The target is an outer membrane efflux protein from Anaerovirgula multivorans, possibly a single domain of it: MSITILIYPSVEISVRKAYMDMIDAYESVVMLEQTERQLQKAYDVTRVKYENGLGTNIELLEIVNQLKEIKLNKSKAQLGYNLANKQFEISYGVGLSSTP

The starting binder is a 118-residue nanobody: QVQLVESGGGLVQAGGSLRLSCAASGSTSSIRAMGWYRQAPGKQRDFLAVINRRGTTFYADSVKGRFTISRDNAKNTAYLQMNSLKVEDTAVYYCAAGLRGGDEPLYWGQGTQVTVSS

A model of the two together, with the target as the first chain:
Amino acid sequence: MSITILIYPSVEISVRKAYMDMIDAYESVVMLEQTERQLQKAYDVTRVKYENGLGTNIELLEIVNQLKEIKLNKSKAQLGYNLANKQFEISYGVGLSSTP
Amino acid sequence: QVQLVESGGGLVQAGGSLRLSCAASGSTSSIRAMGWYRQAPGKQRDFLAVINRRGTTFYADSVKGRFTISRDNAKNTAYLQMNSLKVEDTAVYYCAAGLRGGDEPLYWGQGTQVTVSS
């Protein structure tokens, strides 16, 4: 009844877009997390090799640098997801709160 | 099931450019993010770039400004434009796709060789 009157097509489009943006932002976080997990495993193996005299310090430093960079990118993606999630909440909250 | 096929690799002189393509086939509607990685002999696979369906990108600092990731959602294809190539960029380049669900493994292509000569 009243809910149909208060839901305009432009609001529905905005809510759906905000939802898709949030989902897309989340998928970037997931991919970067998988990359970080792979690099963490590589770091652990390389560190043990280095401690046992079977690897070089250069190999270890390269992985450390890669881990720092992926963690930074993951943090940026997480922030992007948090902001997209808030934008989604605002998009449907504005639609609902303007009803009464 | 998603299959990824990279193309566009080859031999190029330092300072040159290459454009890699990664075509996805199969259940492509489940692909959320696509990325590029590389692996040189004796080293672990390095992250280069990732792009989501909205076009948001993230890059490793080592390639920022020289490499550009893009995608064409209609063709289910990701691209990596590589400019100002250096000998250190010599590696096998892999495409990866992230699907729904955070615990699933990435899908990987078979790789394409890029060799940069001086």

The site is a helical surface on the target, where acidic D21, D24 and E27 lie next to a largely nonpolar patch around M31, L32 and I70. The binder meets it with all three CDR loops and part of its framework. Numbering runs sequentially along each chain and follows no antibody scheme. All structures here are model-generated, and all binding effects are predicted from them, not measured. Each design mutates the best binder so far, the incumbent, and is compared with it.

The first design is E104Y, at a CDR3 glutamate that only grazes target Q34. With E104Y installed, the binder is predicted to be inferior. No reliable pose emerges, so contacts cannot explain the loss.

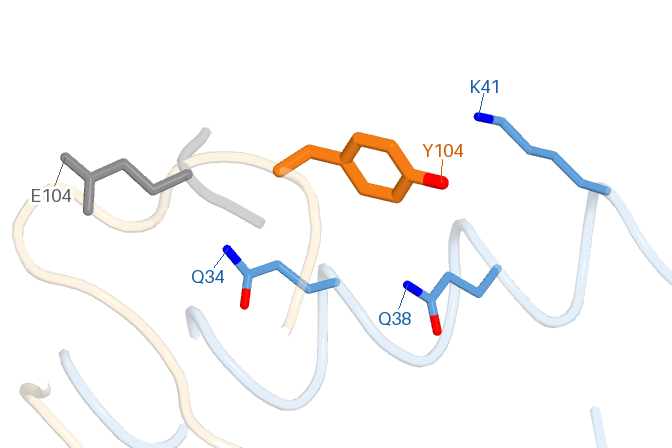
E104Y near target Q34, Q38 and K41, with the old side chain in gray, the new one in orange and target residues in blue. Here and below, any dashes link polar atoms that lie close in one sampled model; only those that persist from model to model count as bonds in the text.

R53F replaces a CDR2 arginine that lightly touches target D24. The variant is expected to associate less readily than the incumbent. Its placement is uncertain, but removing a positive charge beside an acidic surface is a plausible cost.

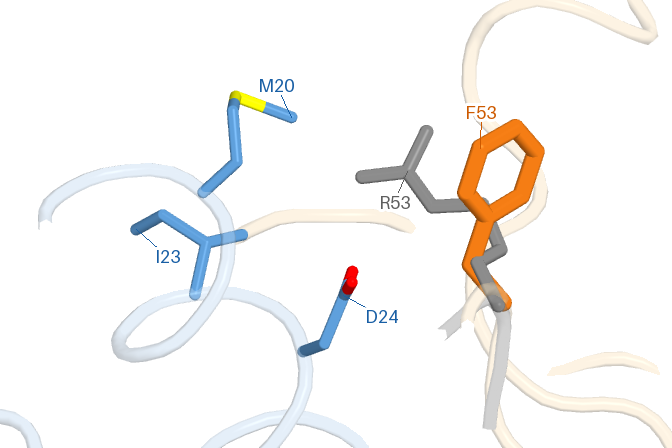
R53F beside target M20, I23 and D24.

R53L puts leucine in place of the same arginine at the edge of target D24. The change seems to hurt predicted binding, again leaving no trustworthy pose. Aromatic and aliphatic replacements both fare worse, suggesting that charge or polarity matters here.

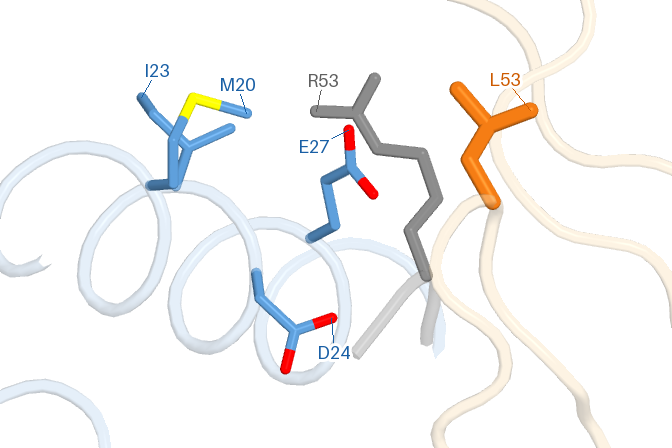
R53L with target M20, I23, D24 and E27.

Next comes R54Y, at a CDR2 arginine that lies against target D21 and D24 and forms a salt bridge with D21. As modeled, it appears to impair binding. The complex cannot be placed with confidence, though a neutral tyrosine could not replace that ion pair.

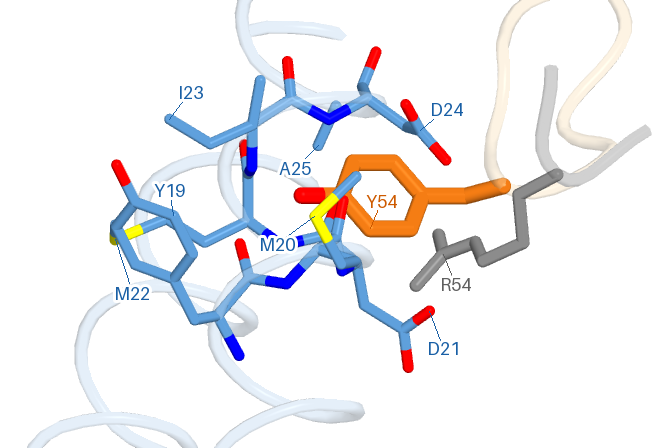
The R54Y variant laid onto the earlier pose, near target D21, D24 and their neighbors.

V50F enlarges a CDR2 valine that rests on target M31 and L32. Once it is made, the predicted interaction is undermined. No dependable pose results; the rigid ring may be too bulky for this space.

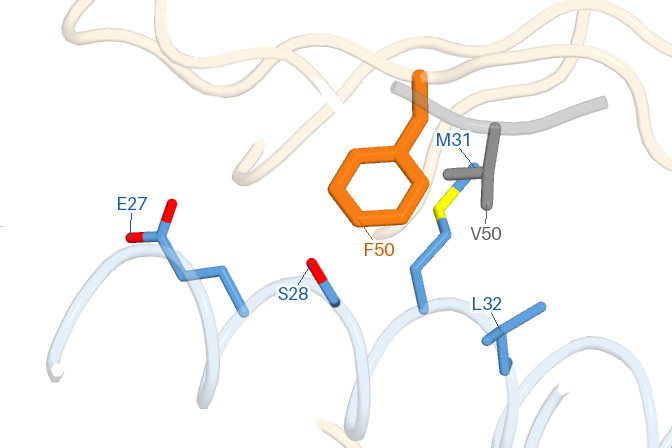
V50F facing target E27, S28, M31 and L32.

T57A trims a CDR2 threonine that has no consistent contact with the target. It counts as a gain for predicted binding and joins the incumbent. Alanine makes no steady contact either. Elsewhere, binder R32 gains a salt bridge to target E27 and binder D46 settles against target Q66, while binder Q44 leaves target A42. The benefit is presumably indirect, perhaps a small adjustment of the loop.

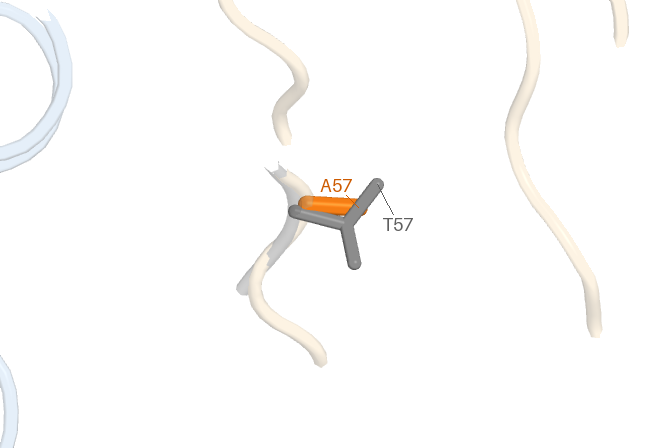
T57A, with the old binder laid onto the new pose and no target residue close enough to draw.

G98N adds a side chain to a CDR3 glycine that just brushes target Q34. With it installed, the binder is predicted to be far superior, and the mutation is carried forward. N98 hydrogen-bonds to the backbone of target E27. Binder Y37 and Q44 gain packing on target M31 and A42, respectively, although the binder's R32 salt bridge and some packing by its D46 and F58 are lost. The short amide probably anchors CDR3 to the helix.

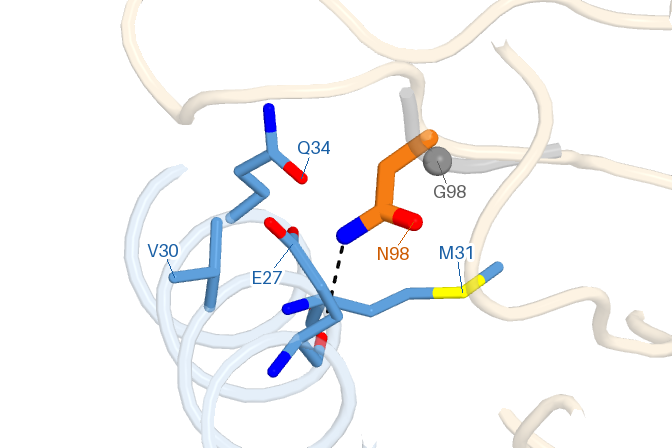
G98N near target E27, V30, M31 and Q34, with the old binder laid onto the new pose.

F58V shrinks a CDR2 phenylalanine that lies on target K76 and A77. This variant is expected to associate less readily than the incumbent. The binder adopts a different pose, with V58 against target M31, suggesting that the ring helps hold the orientation in this background.

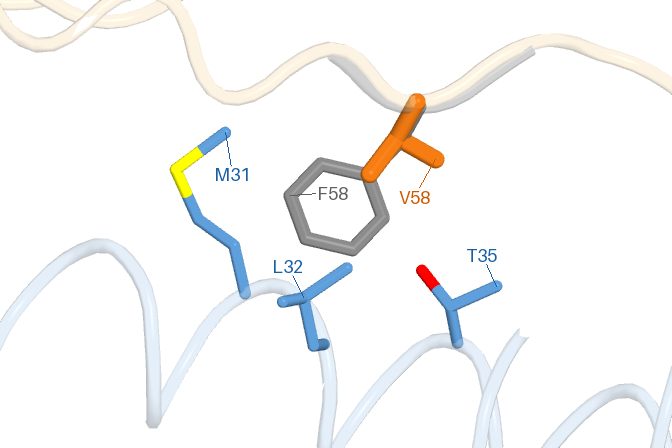
F58V near target M31, L32 and T35, with the old binder laid onto the new pose.

R32G removes a CDR1 arginine side chain that leans on target E27. The change seems to help predicted binding, and the incumbent becomes T57A/G98N/R32G. G32 scarcely reaches the target, but R100 in the binder's CDR3 now forms salt bridges with target D24 and E27. Clearing one arginine may make room for a better-placed one.

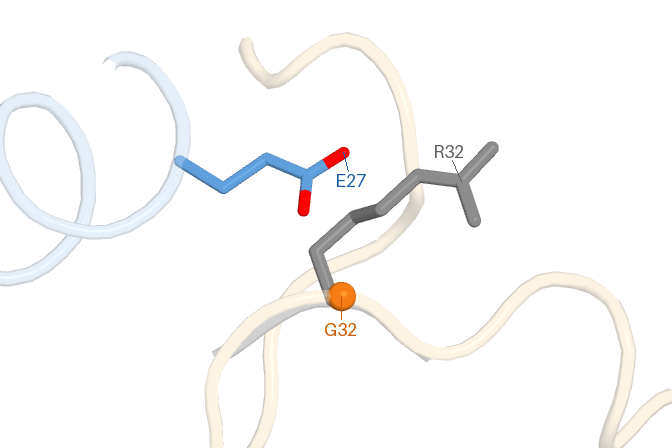
R32G beside target E27.

F58V is now tested on this incumbent, where the ring contacts target L32, K76 and A77. As modeled, it leaves binding about the same, and is not retained. V58 meets target N73, K76 and A77. Binder F47 and V50 gain packing on target N73 and S28, respectively, while other contacts lapse, including binder N52's hydrogen bond to the target D24 backbone. The R100 salt bridges may now steady the pose enough to make the ring less necessary.

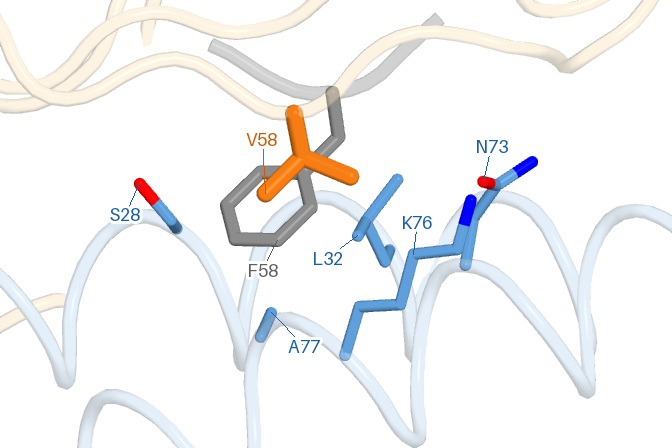
F58V with target S28, L32, N73, K76 and A77.

L106F alters a CDR3 leucine that sits against target M31 and Q34. Once it is made, the predicted interaction is roughly preserved, and the incumbent stands. The ring touches the same residues, while binder Y37 loses its packing on target M31. The extra bulk appears to be tolerated without adding anything.

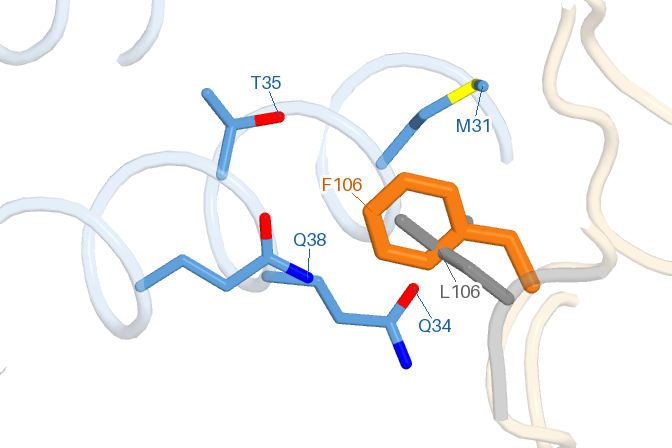
L106F facing target M31, Q34, T35 and Q38.

G32Y places a ring at the CDR1 glycine, which makes only glancing contact with target E27. It amounts to a loss for predicted binding. Y32 packs against target I23 and E27, and binder R53 gains a salt bridge to target D24. However, binder R100 loses its own bridge to that aspartate, and binder A33 and G101 lose their contacts with target E27. The new contacts apparently displace more valuable ones.

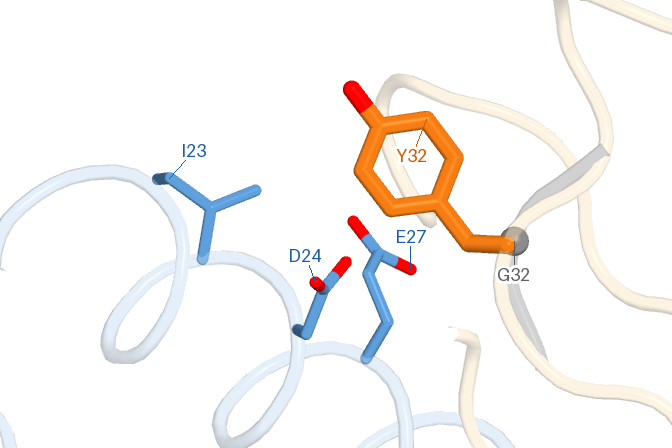
G32Y near target I23, D24 and E27.

A33Y enlarges the neighboring CDR1 alanine, which nestles against target E27. With A33Y installed, the binder is predicted to be far inferior. The tyrosine reaches target M31 and Q34, the pose shifts, and binder Y37, F47 and V50 lose packing on the target's M31/L32 patch. The ring probably pries the central interface apart.

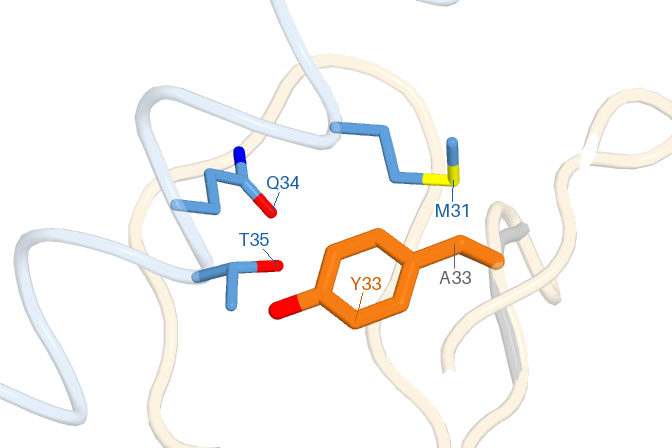
A33Y near target M31, Q34 and T35, with the old binder laid onto the new pose.

L99V shortens a CDR3 leucine that skims target E27. The variant is expected to associate about as readily as the incumbent, which stays. V99 makes no lasting contact, although binder R100 gains packing on target E27 and the backbone of binder E104 hydrogen-bonds to target Q34. This side chain seems to contribute little directly.

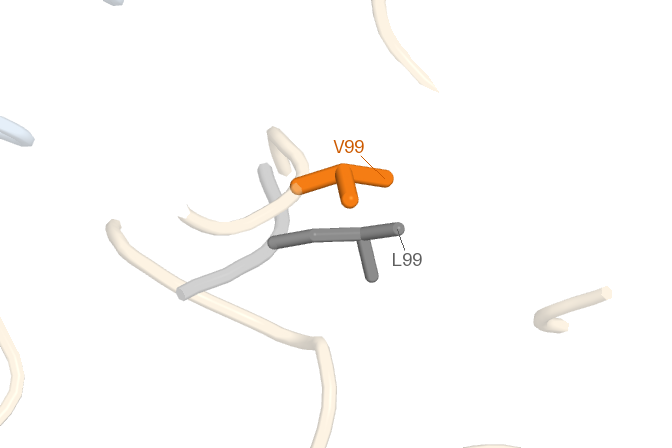
L99V, with no target residue close enough to draw.

V50L lengthens the CDR2 valine on target M31 and L32. The change seems to do little to predicted binding and is not kept. Leucine also reaches target S28, as does a hydrogen bond from binder N52, but binder Y37 and F58 lose packing on target M31 and L32, respectively. The site appears to absorb a flexible leucine by trading contacts, whereas phenylalanine was unfavorable in the starting binder.

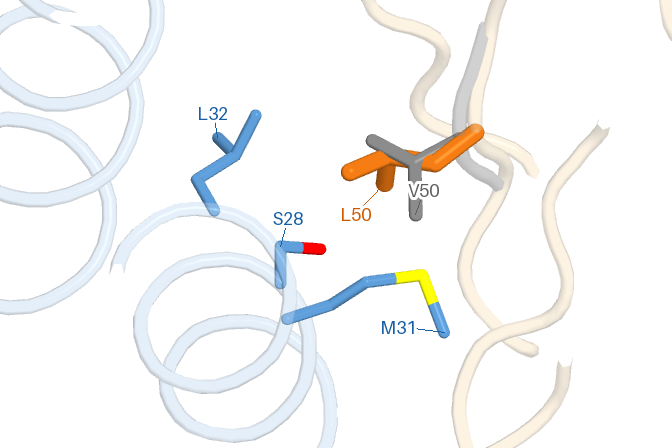
V50L against target S28, M31 and L32.

G32V introduces a branched side chain at the CDR1 glycine bordering target E27. As modeled, it impairs binding severely. Valine itself hardly touches the target, yet the pose shifts. Binder N52 and R53 gain polar contacts, but binder A33 leaves target E27, and binder Y37 loses both its packing on target M31 and its hydrogen bond to target T35. Since glycine outperforms arginine, tyrosine and valine here, the loop may need its small size or backbone freedom.

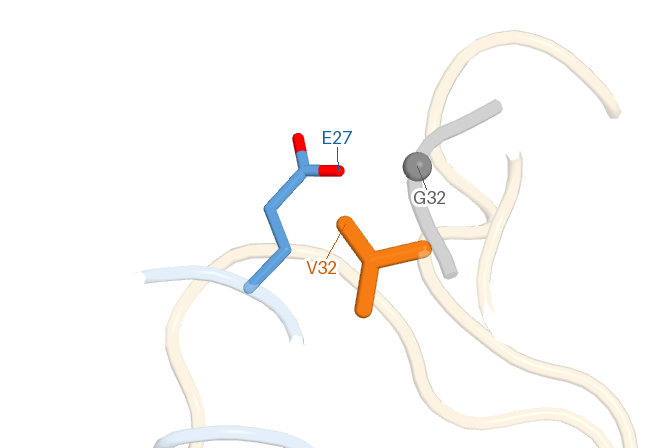
G32V beside target E27.

The best design overall is R32G/T57A/G98N, predicted to bind far better than the start and with a confidently modeled interface: QVQLVESGGGLVQAGGSLRLSCAASGSTSSIGAMGWYRQAPGKQRDFLAVINRRGTAFYADSVKGRFTISRDNAKNTAYLQMNSLKVEDTAVYYCAANLRGGDEPLYWGQGTQVTVSS

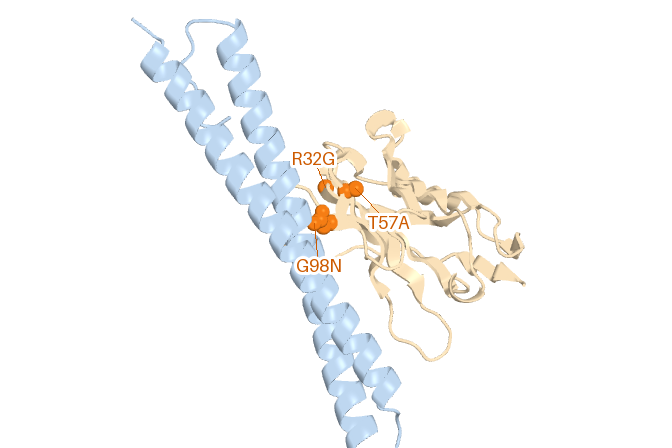
The whole final complex, with the target in pale blue, the binder in pale orange and side chains that differ from the start as orange spheres.

For this target, the predictions favor a binder that covers the nonpolar patch snugly and meets the acidic stretch with well-placed arginines. Binder Y37, F47, V50, F58 and L106 supply hydrophobic packing around target M31 and L32, with Y37 also hydrogen-bonding to target T35. Binder R54 pairs with target D21, and binder R100 with target D24 and E27. Asparagines at binder positions 52 and 98 hydrogen-bond to the target's backbone, the latter giving the largest predicted gain.

Small residues are favored at binder positions 32, 33 and 57: glycine, alanine and alanine, respectively. Conservative swaps at 50, 99 and 106 are tolerated without benefit, and valine at 58 is tolerated only once G32 is present. The predictions argue against hydrophobic replacements for binder R53 and R54, aromatic rings at 50 and 104, and above all added bulk at 32 and 33, where it can unseat contacts across the interface.